User: The target is shikimate kinase from Actinomycetota.

Target sequence: MTTRGVVLIGPMGSGKSAVGRALAARLDLDHVDTDASVVEQVGATIPEIFDRDGEEAFREGESASLDAALRRMPCVVSTGGGVVEREANRDRLAGSGALIVWLDADIDTLSGRVGDGRGRPLLTGDPKAALARTVGSRAPLYEEVADVRLDTTDLTTGHCVDAILALLDHEVPA

Starting binder: MYDRRKTGYAYKMMRIIRRLEKAGENPELAEILAGMLQSAIEEFARYMTPEEFRRFMRRLRRLGQ

Computed backbone of the complex, before any changes:
């Protein structure tokens, strides 16, 4: 009996953690969150890692955490929004054999889910506009590696899980 | 490059179509799968000329029958 593993990619605020946890529970598989793995291994929050050690240090930890998660397949892996930035990570994802699901949403929904924590109005900065630029620049990279895109804008976690289970040939209750 | 990406999109679309056909008693699931199919079609169309896309889609429909 083989259950295919799943990797969730997509922008911050698209529901990767919630969907990943629920999906893993339904499949009776481990859930691995690569950002949480970096935080745990380093002992610092992601902003602290950026401030203390720089973005490249975070990306190195992110790549290592992705590689470790993929070695534990089958499991459900939730990734950070920037995991696709490195070509090596895109190659790892393409070669993994997992179902790669791009969870997406419209920018207003993503901004609402993300902006709750840290809003500081800047005279020239707009966190929503910055998020839109980041999501826009990464979209071709998500598209490159994803098996399927799922728009979560108006979906519950349960709806997302049911759709992914259907793609894995799991029966979904009516 | 051509064959790998174009073949990949064909498989993505066929996978979704097969699940959509099996979702007949679950309208909420069918709507979600239809949305994913629409997204795949839009993505695939960006990689072809309109003529190439129409030719590919005609061939795909025959294979899916």
């Amino acid at each position: 009996m083989t259950t295919r593993g799943v990797v969730l990619i997509g922008p911050m605020g698209s529901g990767k953690s919630a969907v990943g946890r629920a999906l893993a529970a339904r499949l009776d598989l481990d859930h691995v969150d690569t950002d949480a793995s970096v935080v745990e291994q380093v002992g610092a929050t992601i902003p602290e890692i950026f401030d203390r050690d720089g973005e490249e240090a975070f990306r190195e930890g992110e790549s290592a955490s992705l590689d470790a998660a993929l070695r534990r397949m089958p499991c459900v892996v939730s990734t950070g929004g920037g995991v696709v930035e490195r070509e090596a990570n895109r190659d790892r994802l393409a070669g993994s054999g997992a179902l790669i699901v791009w969870l997406d949403a419209d920018i207003d929904t993503l901004s609402g889910r993300v902006g709750d924590g840290r809003g500081r109005p800047l005279l020239t900065g707009d966190p929503k506009a910055a998020l839109a630029r980041t999501v826009g620049s990464r979209a071709p990279l998500y598209e490159e590696v994803a098996d399927v895109r799922l728009d979560t804008t108006d979906l519950t976690t349960g709806h997302c899980v049911d759709a992914i289970l259907a793609l894995l040939d799991h029966e979904v209750p009516a | 490059m051509y064959d790998r990406r174009k073949t990949g999109y064909a498989y993505k679309m066929m996978r979704i179509i097969r699940r959509l056909e099996k979702a007949g008693e679950n309208p909420e699931l069918a709507e979600i799968l239809a949305g994913m199919l629409q997204s795949a079609i839009e993505e695939f169309a960006r990689y072809m000329t309109p003529e190439e896309f129409r030719r590919f889609m005609r061939r795909l429909r025959r294979l899916g029958q």

Every effect here is judged from a predicted interface, so structures and outcomes alike are computed, not measured.

What does R19A do in the binder's first helix?

Advisor: Arg19 has no reliable contacts, since the starting binder cannot be placed with confidence. The replacement is predicted to strengthen binding greatly, and this mutant becomes the running best. Ala19 nestles against target Ala166 and Leu167, a nonpolar patch that probably lacks room for arginine.

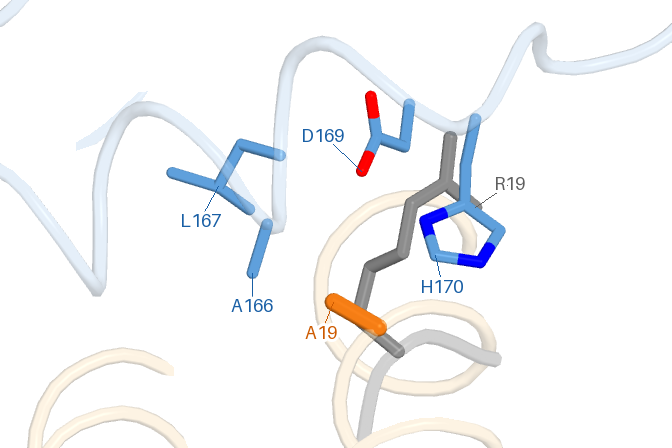
R19A beside target Ala166, Leu167, Asp169 and His170, with the old side chain gray, the new one orange and target residues blue. In every panel, a dashed line is a polar contact in that particular model; some don't hold up in repeat predictions, and the text doesn't count them.

User: And R15Q? Arg15 lies against target Leu99 and Leu167, near the similarly charged Arg4.

Advisor: Predicted binding is about the same, so Arg15 stays. Gln15 only grazes those residues and target Asp147, so lost packing may offset any relief from repulsion.

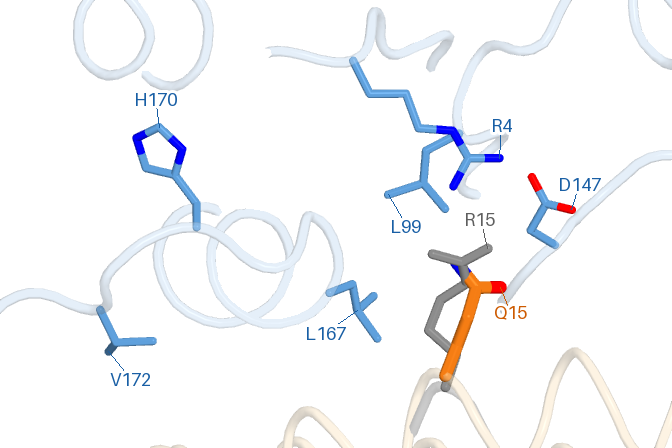
R15Q near target Arg4, Leu99, Asp147 and Leu167.

User: What about R18E, L33A and Y47L? Arg18 contacts target His170, while in the second helix Leu33 meets target Leu167 and Tyr47 hydrogen-bonds to target Glu143.

Advisor: This mutant comes out far behind in the prediction and is dropped. It has no dependable placement on the target. Shrinking Leu33 may remove hydrophobic support, but no replacement can be singled out.

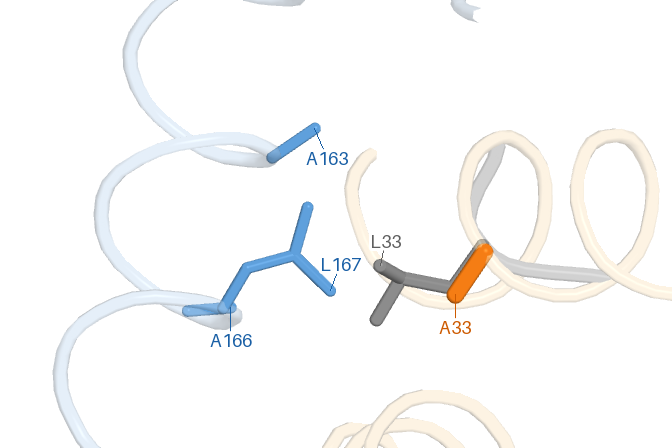
L33A laid onto the earlier pose, beside target Ala163, Ala166 and Leu167.

User: K12R? Lys12 touches target Asp147 and hydrogen-bonds to the backbone of target Ala146.

Advisor: It is predicted to be harmless, but is not kept. Arg12 still touches Asp147 and bonds to its backbone instead, so either positive side chain seems to fit.

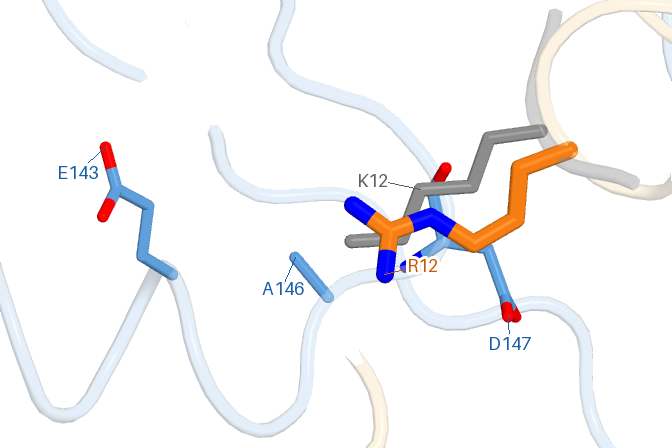
K12R near target Glu143, Ala146 and Asp147.

User: How about A19G with K22E? Ala19 rests on target Ala166 and Leu167, and Lys22 on target His170.

Advisor: The pair is predicted to weaken binding and is discarded. Glu22 still touches His170, and Gly19 hydrogen-bonds to it through the backbone. Losing alanine's methyl group could cost packing and helix stability, though the charge reversal may also matter.

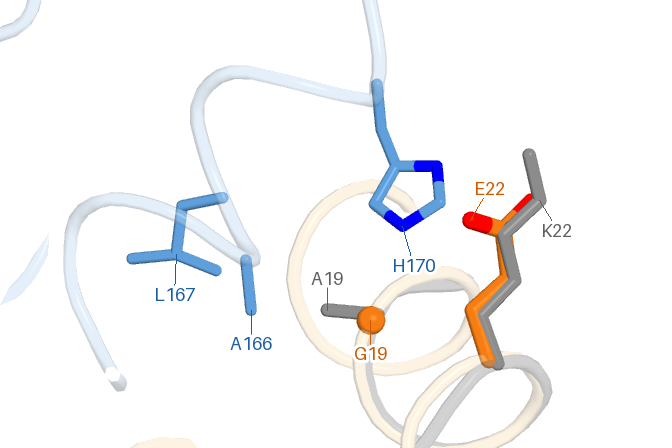
A19G and K22E beside target Ala166, Leu167 and His170.

User: Y11R with R15Q? Tyr11 has no consistent partner, and Arg15 sits by target Arg4, Leu99 and Leu167.

Advisor: The prediction hardly moves, and the running best stands. Arg11 also finds no steady partner, while Gln15 bonds to the backbone of target Leu167, perhaps an even trade for arginine's packing.

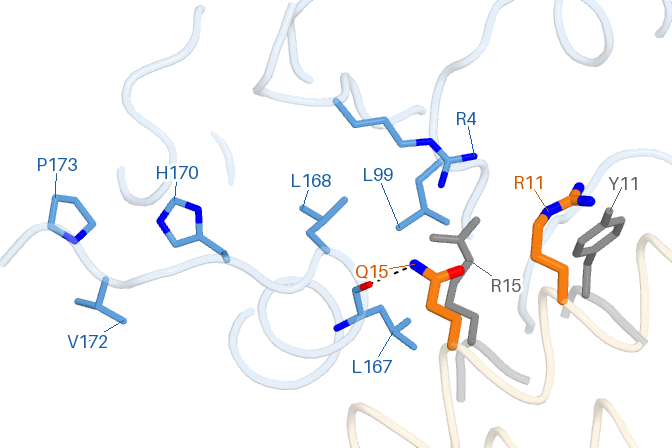
R15Q and Y11R near target Arg4, Leu99, Leu167 and Val172.

User: What of A19I with E28L? Ala19 meets target Ala166 and Leu167, and Glu28 skims target His159.

Advisor: This mutant is predicted to bind more weakly and is set aside. The binder shifts, putting Ile19 on target Val148 and Leu28 on target Ala174, while binder Lys12 and Arg15 lose packing. Branched isoleucine may be too bulky for alanine's spot.

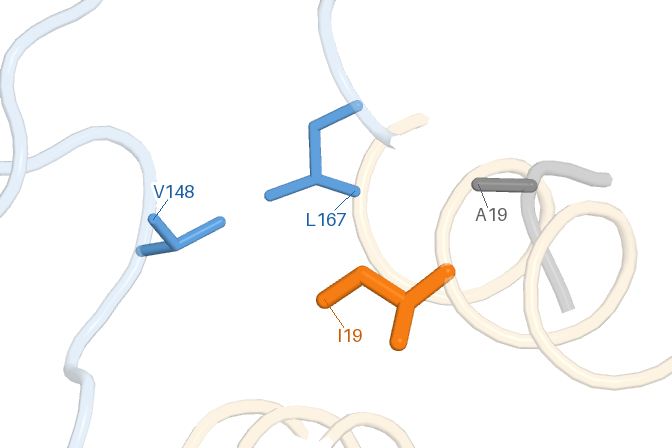
A19I near target Val148 and Leu167, with the old binder laid onto the new pose.

User: And I16L? Ile16 leans on target Val148.

Advisor: Predicted binding is essentially unchanged, so Ile16 remains. Leu16 reaches target Val148 and Leu167, suggesting that this greasy surface accepts either shape.

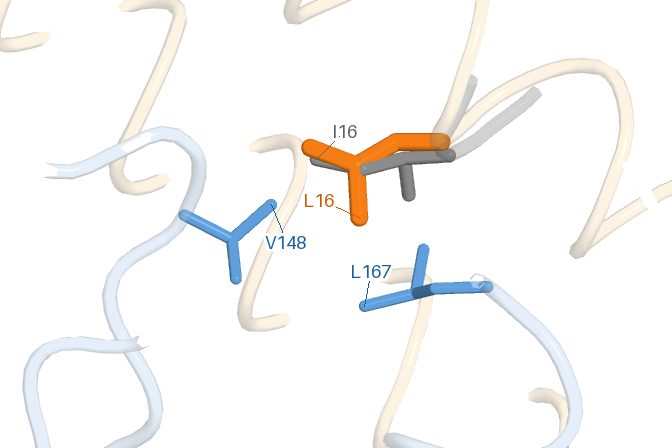
I16L beside target Val148 and Leu167.

User: Suppose Y11W, I16L and A19Y come together. Tyr11 lacks a steady contact, Ile16 touches target Val148, and Ala19 touches target Ala166 and Leu167.

Advisor: They are predicted to destabilize the complex severely, and none is kept. Trp11 stays unengaged, Leu16 and Tyr19 meet target Leu167, and Tyr19 bonds to the backbone of target His170 and Glu171. Binder Arg15 loses its packing and Tyr47 its hydrogen bond, plausibly because the ring at position 19 wedges the surfaces apart.

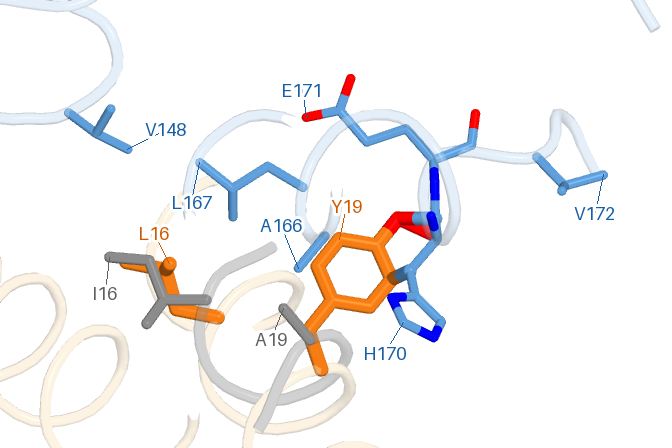
A19Y and I16L near target Val148, Ala166, Leu167, His170 and Glu171.

User: Y11R with E43R? Tyr11 has no regular partner, and Glu43, in the second helix, presses against target Glu143.

Advisor: The mutant is predicted to bind more tightly and becomes the running best. Arg43 forms a salt bridge with Glu143 and touches target Arg149 despite their like charges, while binder Arg46 and Tyr47 lose their bonds to Glu143. Arg11 makes no steady contact, so turning repulsion into attraction at position 43 is the likelier explanation, though it is not tested alone.

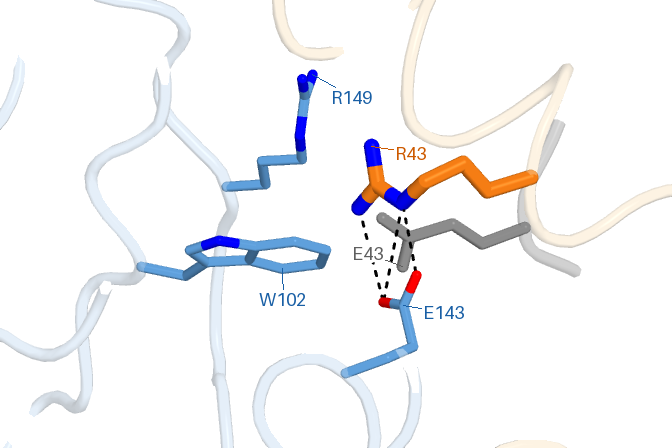
E43R beside target Trp102, Glu143 and Arg149.

User: K22A? Lys22 now just brushes target Asp169 and His170.

Advisor: It comes out level in the prediction and is not adopted. Ala22 rests against His170, so lysine's charge seems dispensable.

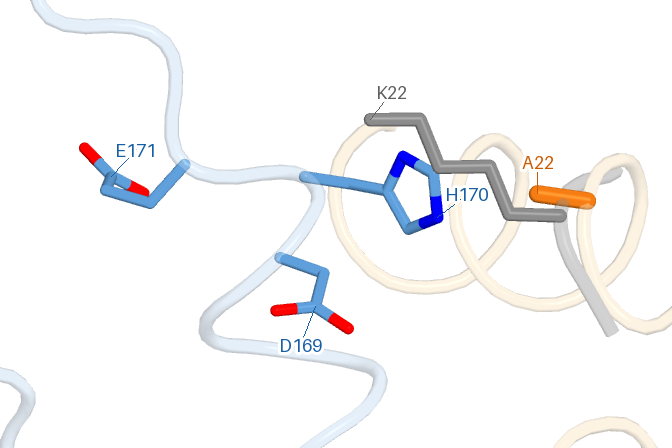
K22A near target Asp169, His170 and Glu171.

User: What about M1F, M14L and R15Q? Neither methionine holds a target contact, while Arg15 still lies on target Leu99 and Leu167.

Advisor: Weaker binding is predicted, leaving the running best in place. Phe1 and Leu14 find no steady partners, and Gln15 contacts target Leu167, His170 and Glu171. Binder Lys12, Leu33 and Arg43 each lose an interaction, which may explain the decline without revealing which replacement causes it.

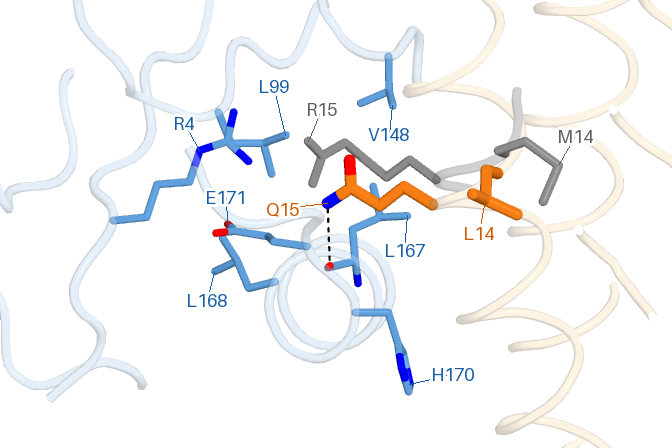
R15Q and M14L near target Leu99, Leu167, His170 and Glu171.

User: K22H, L33F and F44H? Lys22 grazes target Asp169 and His170, Leu33 touches target Leu167, and Phe44 touches target Glu143.

Advisor: These are predicted to destabilize the complex and are dropped. His22 meets His170, His44 hydrogen-bonds to Glu143, and Phe33 spreads over target Ala163, Ala166 and Leu167. Binder Ala19 and Leu29 lose packing on that same patch, so the larger ring may crowd them out.

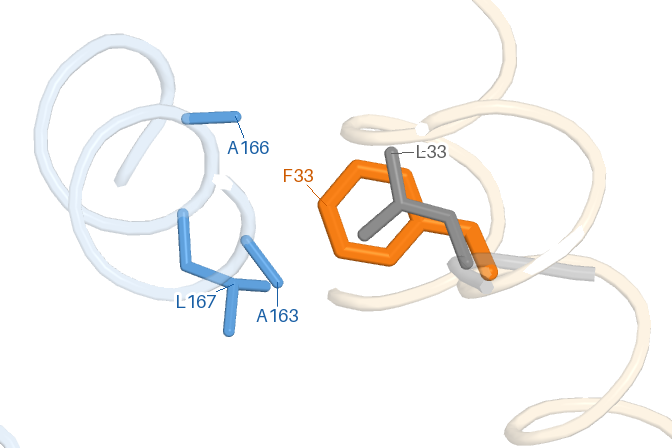
L33F beside target Ala163, Ala166 and Leu167.

User: And R5Q, E31R and F53Y? Arg5 lies against target Glu143 and Glu144, while Glu31 and the third helix's Phe53 have no stable target contacts.

Advisor: The mutant comes out ahead in the prediction, and all three carry forward. Gln5 bonds to the backbone of Glu143, Arg31 skims target Leu155, and Tyr53 remains unengaged. The new hydrogen bond may help, but the contributions cannot be separated.

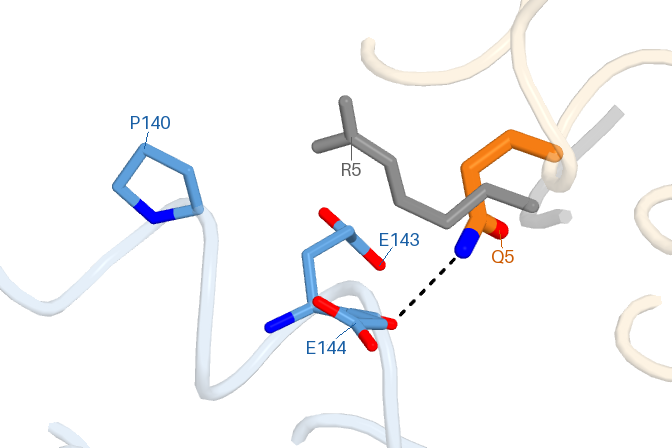
R5Q near target Pro140, Glu143 and Glu144.

User: A10P with K12R? Ala10 has no steady partner, and Lys12 touches target Asp147 and bonds to the backbone of target Glu143 and Ala146.

Advisor: The pair is predicted to be very harmful and is rejected, even though Arg12 gains a salt bridge with Asp147. Since K12R alone looks neutral on an earlier design, proline disrupting the first helix is the probable cause.

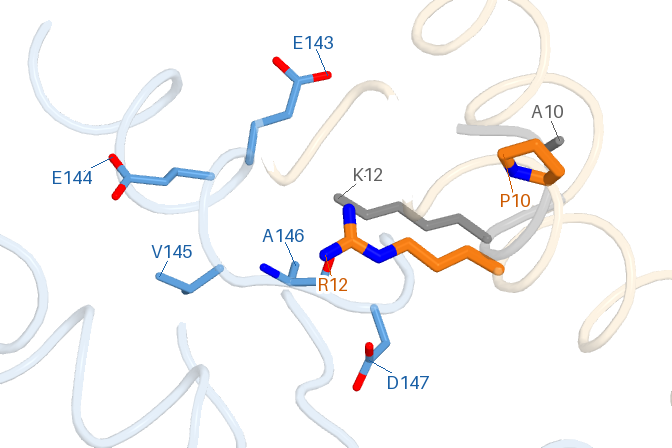
K12R and A10P near target Glu143, Ala146 and Asp147.

User: What about R15Q, K22A and F56Y? Arg15 remains by target Arg4, Leu99 and Leu167, while Lys22 and Phe56 currently lack steady contacts.

Advisor: Together they are predicted to stabilize the complex, making this the running best. Gln15 bonds to the backbone of Leu167 and touches target His170 and Glu171, and Ala22 also meets His170. Tyr56 has no steady partner, but binder Arg11 now reaches target Val172, and Gln5 gains bonds to the target backbone. A closer fit along the target's C-terminal tail may help. However, no earlier mutant with R15Q or K22A comes out ahead, and the contacts do not fully explain the difference.

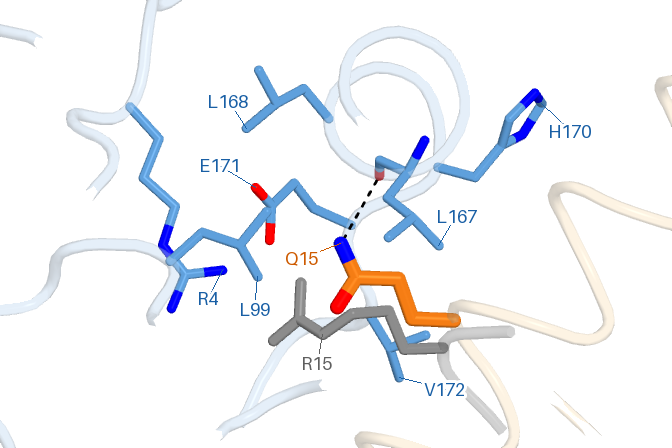
R15Q near target Arg4, Leu167, His170, Glu171 and Val172.

User: I16G with I32P? Ile16 touches target Val148 and Leu167, and Ile32 touches target Leu155 and His159.

Advisor: This mutant is predicted to bind far more weakly, so both isoleucines stay. Gly16 scarcely reaches Leu167, and Pro32 sits against target Leu155 and Ala163. Both replacements remove hydrophobic bulk and tend to unsettle helices, so either could be responsible.

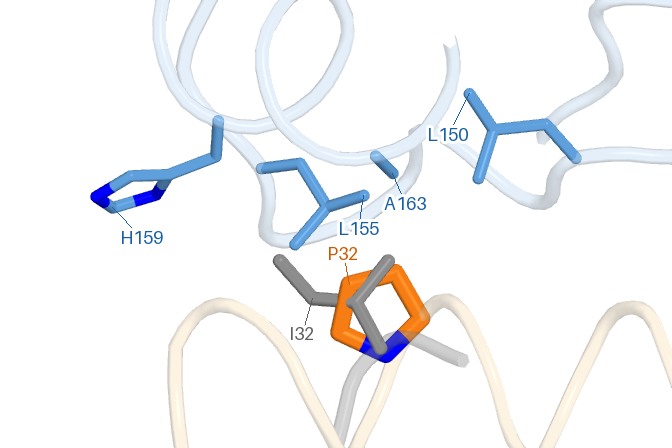
I32P near target Leu150, Leu155, His159 and Ala163.

User: Which design is best overall, and what does this target want from a binder?

Advisor: The best in the predictions carries R5Q, Y11R, R15Q, R19A, K22A, E31R, E43R, F53Y and F56Y.

Final binder: MYDRQKTGYARKMMQIIRALEAAGENPELARILAGMLQSAIERFARYMTPEEYRRYMRRLRRLGQ

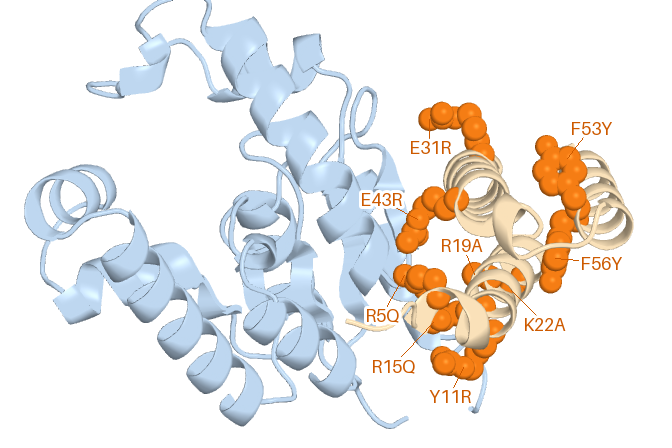
The final complex, with the target pale blue, the binder pale orange and side chains that differ from the start as orange spheres.

The predictions favor two intact helices covering the nonpolar surface around target Val148, Ala166 and Leu167. The clearest preference is for small alanine at binder position 19. Around it sit aliphatic side chains, with isoleucine or leucine at 16 and leucine at 33, while binder Leu29, Ile32 and Met36 extend the modelled packing.

At the edges, the favored design places Arg43 by target Glu143 and Trp102, and a positive side chain at position 12 by target Asp147. Binder Gln5, Gln15 and Arg18 hydrogen-bond to the target backbone, and Ala22 rests on target His170, although the predicted gains at these edges come only from combined replacements.

The predictions disfavor arginine at binder position 19. Less directly, they argue against glycine or bulky residues there, resizing Leu33, an acid facing target Glu143, and proline or glycine within the contacting helices.